Substitutions in a minibinder against sirohydrochlorin cobaltochelatase

The target is a sirohydrochlorin cobaltochelatase from Lactobacillaceae, or possibly one domain of it: MKTFEDYRRLVAFIKGMVPAKAEHSGLLLMGHGTADSAFTAYACLDHMLMGTGNYVGAVESYPDIDFEIQRLTNDGIQHVVMQPLMMVAGNHAHHDMASDSPTSWSSQLQAHGITADAKFIGLGEYPEIQQMYIDHLKQVM

The starting binder is a three-helix protein of 67 residues: SIRSLISQFKSALKRYKAVVDDDDSSEEEVEAALREASSLFNQIIAVAKEDDDDADEVNRFFNSSFQ

Predicted complex (target, then binder):
């Protein structure tokens, strides 16, 4: 996704993933930094979602979990649902997000008094995301 | 293999684009080409969910869309 319109479509989709949040609750999406240039997309999405109760961070990239915990704390968030911001959620995503490891996002959130539930549903399972990618990939082929 | 599925998906997208760009194409032809591309998309996701190396390759393939 390269255009501002693509980002607007994705932001609208994210806002609809958990449209009615309980008070002091947020949606925290976890990206992955295997493509170093992808951090600008994560930071852009996180900024565009400001004030919506939706947050975007990334493992081994930016914004990192420490940055997002500070934002969550400043916004008074006490509980998050975590979900992968990637097309396919594999065992790597499960381990980074919700394992017993002290470095998992669940463990780090808990250490700062933020409770977390994880949903292991990759973006590729959503028809809206499928159509968005088919539209985009068709244009560049 | 996952690479074979990705290759088939790319081919389906090229066919879909060609049908959409052709003013003589029927709605049925457009929908059939889209259905083929969507079916391969779903196959890729289903296969990649079962193997971390496949998941990484699929995520790399689609991650170019964030750049």
């Amino acid at each position: 996704m390269k255009t501002f319109e693509d980002y607007r479509r994705l932001v609208a989709f994210i806002k609809g993933m958990v449209p009615a949040k309980a008070e002091h609750s947020g949606l925290l999406l976890m990206g992955h930094g295997t493509a170093d240039s992808a951090f600008t997309a994560y930071a852009c999405l996180d900024h565009m979602l400001m004030g919506t109760g939706n947050y975007v961070g990334a493992v081994e990239s930016y914004p990192d979990i420490d940055f997002e915990i500070q934002r969550l704390t400043n916004d008074g968030i006490q509980h998050v649902v975590m979900q992968p911001l990637m097309m396919v959620a594999g065992n790597h995503a499960h381990h980074d997000m919700a394992s017993d490891s002290p470095t998992s996002w669940s463990s780090q959130l808990q250490a700062h008094g933020i409770t977390a539930d994880a949903k292991f549903i990759g973006l590729g399972e959503y028809p809206e995301i499928q159509q968005m990618y088919i539209d985009h990939l068709k244009q560049v082929m | 293999s996952i690479r074979s599925l990705i290759s088939q998906f790319k081919s389906a997208l090229k066919r879909y684009k060609a049908v959409v760009d052709d003013d003589d194409s029927s709605e049925e032809e457009v929908e059939a080409a889209l259905r083929e591309a969507s079916s391969l998309f779903n196959q890729i996701i289903a296969v990649a969910k079962e193997d971390d190396d496949d998941a990484d390759e699929v995520n790399r393939f689609f991650n170019s869309s964030f750049q």

The site combines a helical surface, bearing target residues Q130, Y133, I134, L137 and K138, with a neighbouring stretch from M87 to H92. The binder's first helix lies along target I134 to M141, its second meets target G124, E125 and Q130, and its third runs from target N91 past V88 and M87 to Y133. All structures and outcomes here are computed rather than measured, and real binding may differ. Each trial alters the parent sequence, meaning the best binder so far.

1. When L to E at position 13 and I to G at position 45 are put into the binder, predicted affinity falls sharply. Binder L13 rests against target I134, L137 and M141; glutamate keeps only L137 of these and hydrogen bonds to target Y133. Glycine gives up the packing of binder I45 on target G124. A charge in a hydrophobic patch and a flexible residue in a helix could each be costly. The parent sequence is kept.

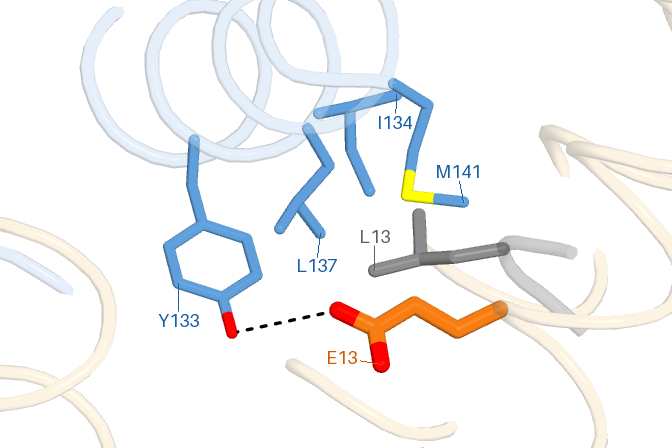
L to E at position 13, with the old side chain gray, the new one orange, and target Y133, I134, L137 and M141 blue. Only one of the repeated predictions is pictured each time, with dashes for its possible hydrogen bonds; only those that persist from model to model count as bonds in the text.

2. Binding after K to R at position 14 is predicted to remain comparable. The lysine, on the first helix, has no steady partner, whereas arginine reaches target M141. This contact seems too peripheral to matter, and the substitution is not carried forward.

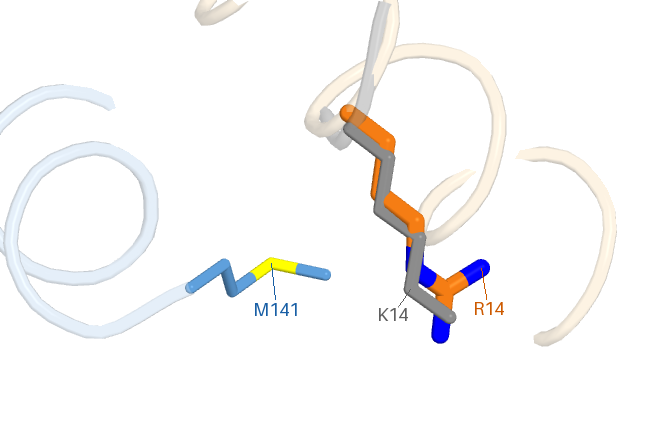
K to R at position 14, beside target M141.

3. Given V to D at position 20 and S to M at position 38, the model expects improved binding. Binder V20 only grazes target K138, but aspartate forms a salt bridge with it. On the second helix, a serine that hardly reaches target I134 becomes a methionine lying against target Q130, and binder F41 gains contact with target Y133 and I134. Charge pairing, fuller packing or both may be responsible. Both substitutions enter the parent sequence.

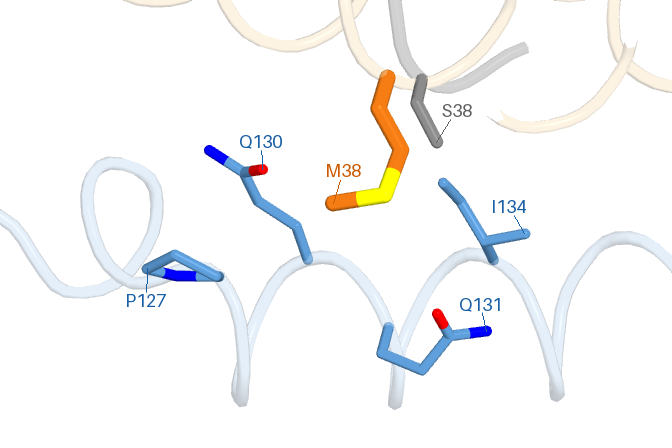
S to M at position 38, with target P127, Q130, Q131 and I134.

4. With L to V at position 13, the binder's predicted grip tightens. Valine keeps target L137 and M141 and exchanges I134 for K138. Elsewhere, binder M38 gains target Q131, and the backbones of binder F66 and target M1 form a hydrogen bond. A smaller side chain that is still hydrophobic may let the helices settle more closely on the target. This variant becomes the parent sequence.

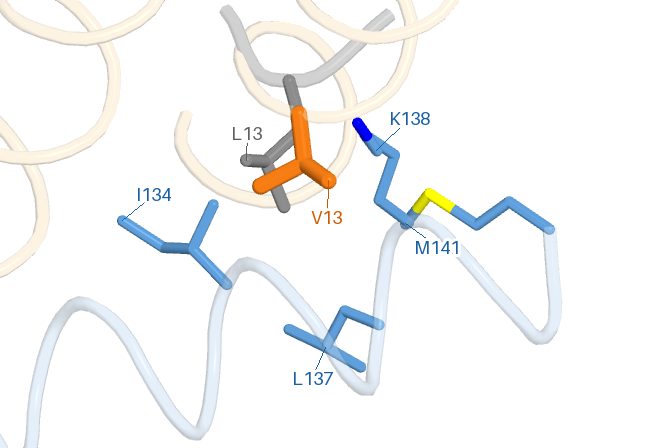
L to V at position 13, with target I134, L137, K138 and M141.

5. S to G at position 11 and R to A at position 35 appear to have no effect on modelled binding. Neither position holds a steady contact before or after, which probably explains the tolerance. The parent sequence stands.

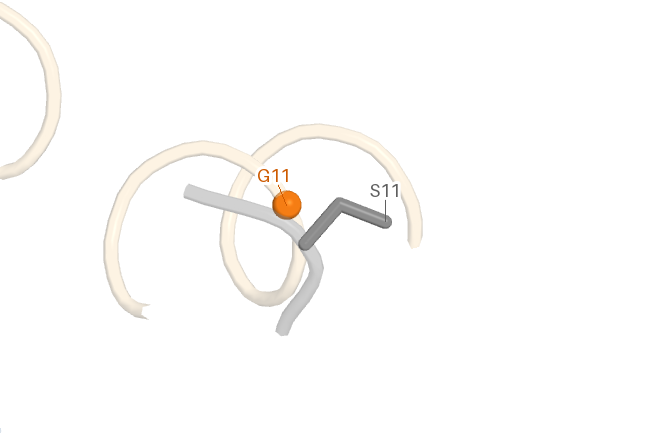
S to G at position 11, with no target residue near enough to draw.

6. When it comes to M to R at position 38 and F to A at position 66, predicted binding stays where it was. Binder M38 simply leans on target Q130 and Q131, while arginine hydrogen bonds to both and to the backbone of target P127. Binder A66 still touches target Y133 but loses the packing and backbone bond to target M1. A gain may be offsetting a loss; neither substitution is kept.

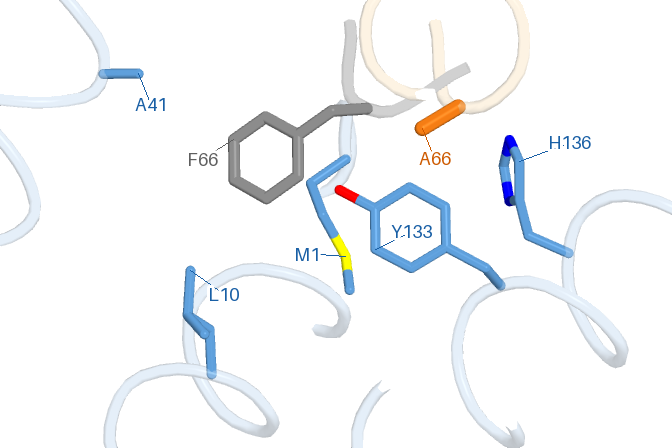
F to A at position 66, with target M1, L10, Y133 and H136.

7. When D to S at position 52 and F to Y at position 62 are introduced, predicted affinity falls. Binder D52 bonds to the backbone of target N91 and sits against N91 and H92; serine offers only a hydrogen bond to N91. Tyrosine keeps the phenylalanine's contacts with target M87 and Y133, but brings a hydroxyl into largely nonpolar surroundings. Either change could account for the decline, and both are discarded.

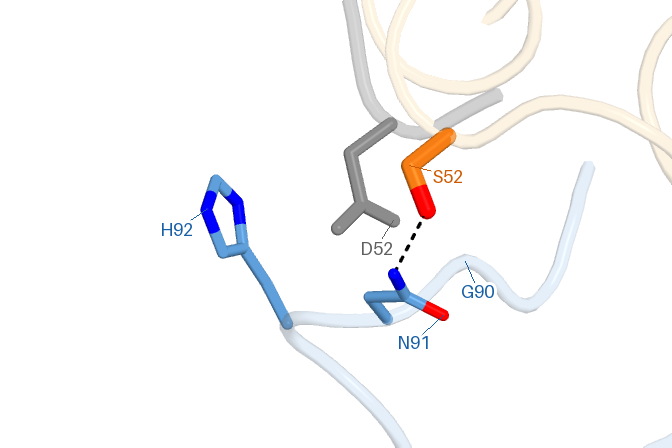
D to S at position 52, with target G90, N91 and H92.

8. Binding after F to I at position 62 and F to D at position 66 is predicted to deteriorate. Isoleucine still meets target M87 and Y133, while aspartate stays on target M1 but loses Y133. Binder F41 also parts from target M87. Removing both rings and adding a charge plausibly leaves this hydrophobic surface less well covered. The parent sequence is unchanged.

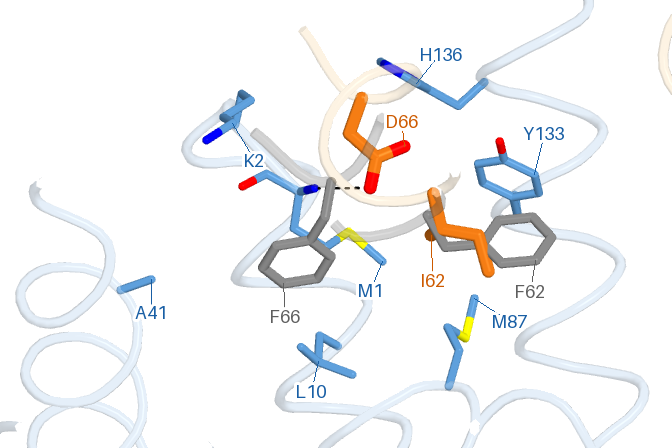
F to I at position 62 and F to D at position 66, with target M1, L10, M87 and Y133.

9. Given F to W at position 9 and A to Q at position 55, the model expects unaltered binding. Tryptophan covers target I134 and L137, as phenylalanine does. Glutamine retains target V88 and adds hydrogen bonds to the backbone of G90 and N91, but binder D52 loses its own bond to N91 and its contact with target H92. The new bonds may merely replace old interactions, and the pair is not adopted.

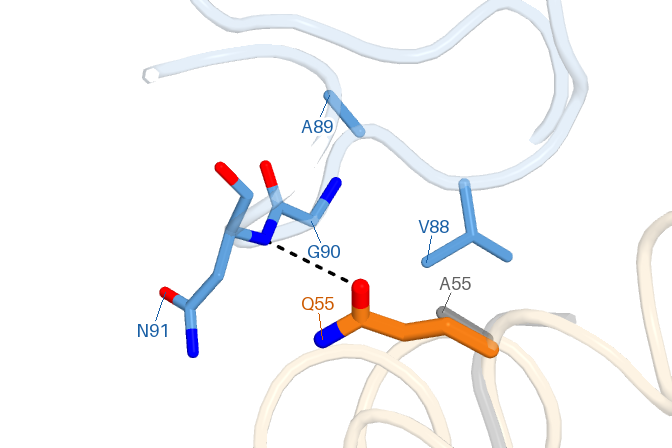
A to Q at position 55, with target V88, A89, G90 and N91.

10. With S to L at position 65, the computed grip neither tightens nor loosens. Serine only brushes target H136 and L137; leucine packs against L137 and bonds through its backbone to H136. Binder M38 meanwhile loses target Q130. The added contacts bring no evident benefit, so serine stays.

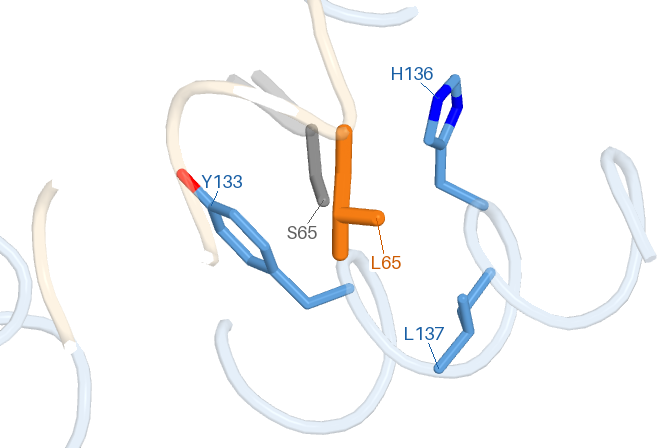
S to L at position 65, with target Y133, H136 and L137.

11. N to Q at position 59 appears to leave predicted binding unchanged. Asparagine hydrogen bonds to the backbone of target M87 and V88. The longer glutamine bonds only to M87 but also rests against it, which may compensate. The parent sequence keeps asparagine.

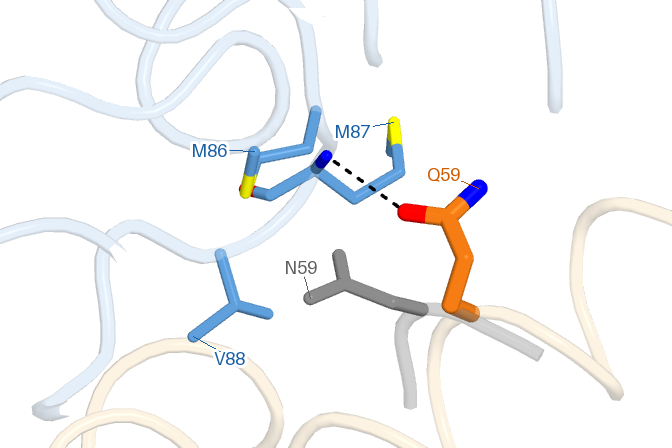
N to Q at position 59, with target M86, M87 and V88.

12. As for F to Y at position 9 and M to R at position 38, predicted binding gets better. Tyrosine preserves the packing on target I134 and L137, and arginine again hydrogen bonds to target Q130, Q131 and the P127 backbone, where methionine offers only packing. Its guanidinium group suits this cluster of acceptors, and binder F66 is present here, unlike in trial 6. Neither substitution is tested alone, so the credit cannot be divided. Both join the parent sequence.

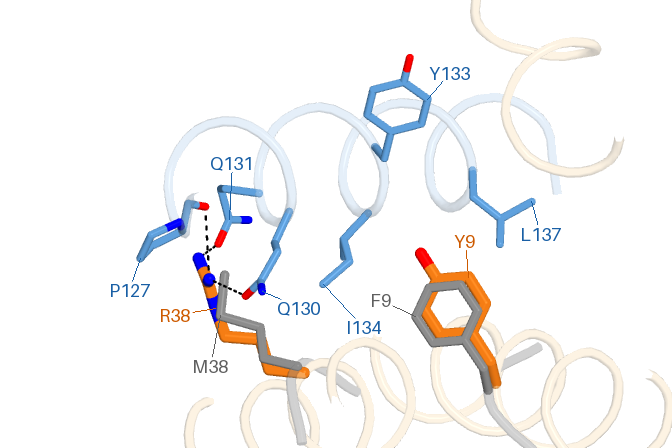
F to Y at position 9 and M to R at position 38, with target P127, Q130, Q131, I134 and L137.

13. When S to G at position 1 and K to R at position 14 are put into the binder, predicted affinity holds. Position 1 has no steady contact in either form. Binder K14 already touches target M141 in this parent sequence, and arginine does the same. Neither is retained.

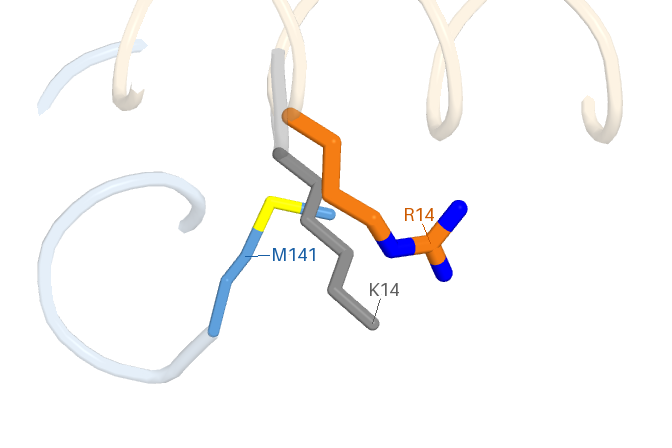
K to R at position 14, next to target M141.

14. Binding after K to R at position 14 alone is expected to remain comparable. Both long, basic side chains lie against target M141 and seem interchangeable. Lysine stays.

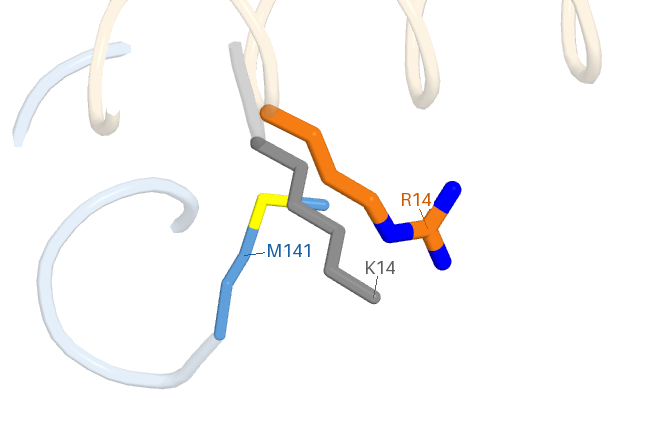
K to R at position 14, with target M141.

15. Given S to L at position 65 and F to A at position 66, the model expects much the same binding. Position 65 trades a backbone bond with target M1 for one with H136, and gains packing on target L137. Position 66 keeps target M1 but loses L10 and Y133. Hydrophobic contact may simply shift between neighbours, and the parent sequence stands.

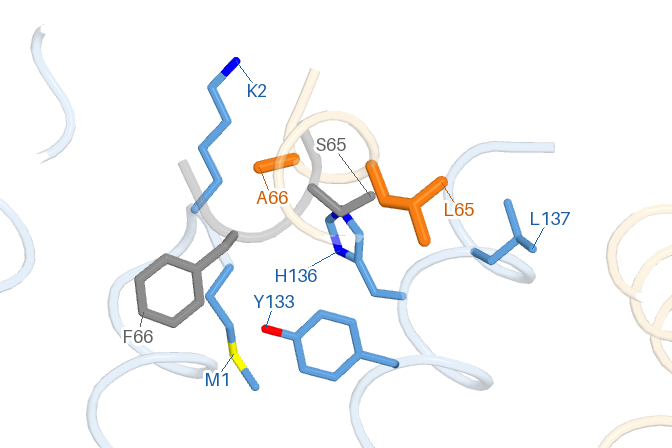
S to L at position 65 and F to A at position 66, with the old binder overlaid on the new pose near target M1, Y133, H136 and L137.

16. With V to T at position 19, the modelled grip is neither firmer nor weaker. The two side chains are similar in shape, and neither steadily touches the target from this first-helix position. The substitution is set aside.

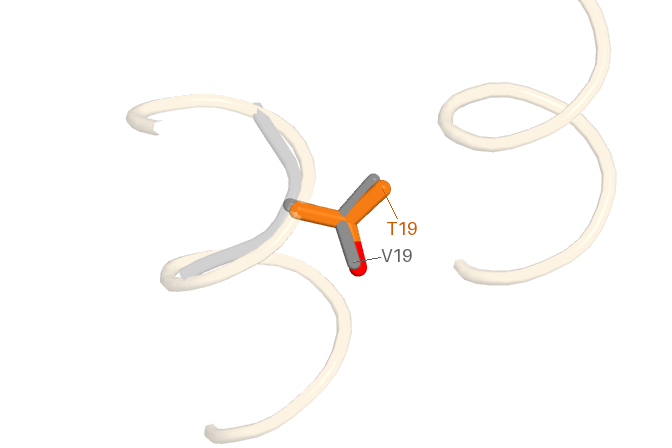
V to T at position 19, with no target residue close enough to show.

17. R to L at position 38 and V to I at position 58 appear to impair predicted binding. Leucine touches target I134 but cannot make the arginine's hydrogen bonds to target P127, Q130 and Q131. Isoleucine, like valine, sits on target V88. The lost bonds are the more visible explanation, although extra bulk at position 58 could also contribute. Both substitutions are dropped.

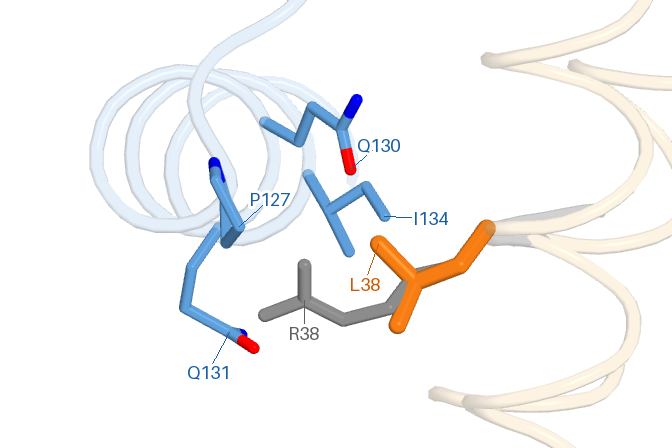
R to L at position 38, with target P127, Q130, Q131 and I134.

18. In the case of K to R at position 14 and N to Q at position 59, computed binding stays where it was. Arginine keeps target M141, while glutamine gives up target V88 but bonds to and packs against M87. This agrees with their separate trials, and the parent sequence is kept.

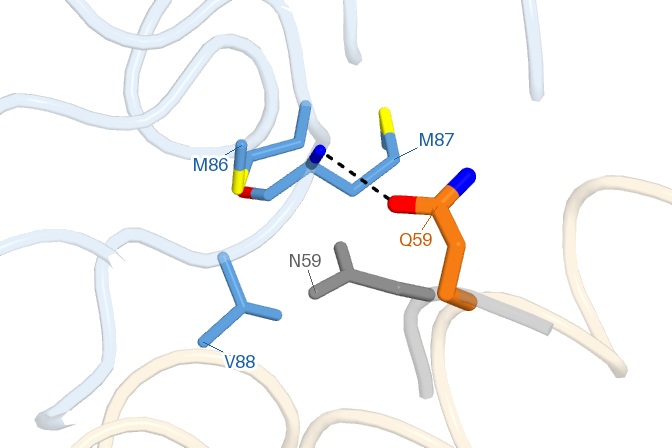
N to Q at position 59, beside target M86, M87 and V88.

19. When A to G at position 48 and F to A at position 66 are introduced, predicted affinity holds. Glycine nearly loses the alanine's contact with target V88, but binder I45 now reaches that residue. Position 66 exchanges packing on target M1, L10 and Y133 for a bond from its backbone to target K2. The contacts do not fully explain why so much lost packing is tolerated. Neither substitution is adopted.

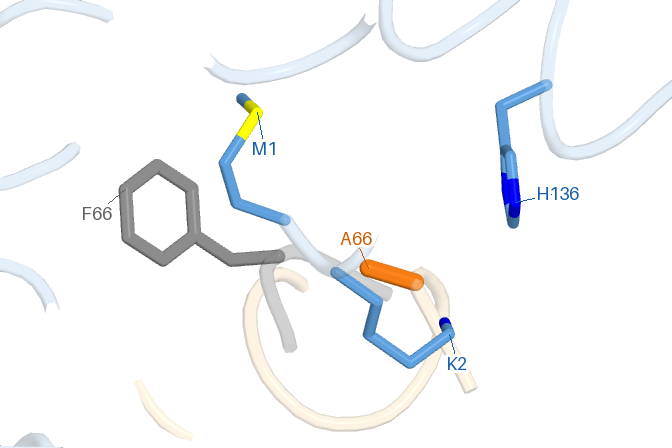
F to A at position 66, with the old binder overlaid on the new pose near target M1, K2 and H136.

The best design overall comes from trial 12 and is predicted to bind far better than the starting sequence: SIRSLISQYKSAVKRYKAVDDDDDSSEEEVEAALREARSLFNQIIAVAKEDDDDADEVNRFFNSSFQ

It carries F to Y at position 9, L to V at position 13, V to D at position 20 and S to R at position 38.

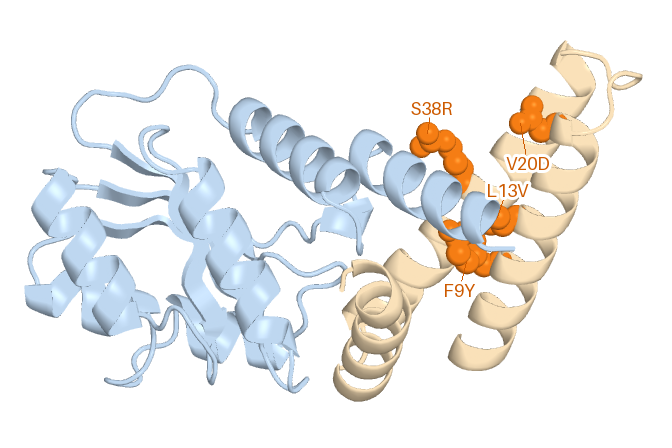
The final complex, with the target pale blue, the binder pale orange, and side chains that differ from the start as orange spheres.

For this target, the predictions favor a hydrophobic binder face bordered by matched polar groups. On the first helix, aromatic residues at positions 9 and 16 and a compact valine at 13 cover the target surface from I134 to M141. Binder F41 and F62 cover target M87 and Y133, while small nonpolar residues at 48, 55 and 58 surround target V88.

At the border, the favored design pairs binder D20 with target K138 and binder K49 with target E125. Binder R38 donates hydrogen bonds to target P127, Q130 and Q131, and binder D52 and N59 engage the target backbone at N91, M87 and V88. Of the adopted substitutions, only valine at 13 shows its predicted benefit in isolation. Binder positions 14, 59 and 65 accept the alternatives tried without gain.

The changes to avoid are inferred from paired substitutions. The predictions disfavor a charge at binder position 13 with glycine at 45, serine at 52 with tyrosine at 62, isoleucine at 62 with an acid at 66, and loss of the hydrogen-bonding arginine at 38 with added bulk at 58.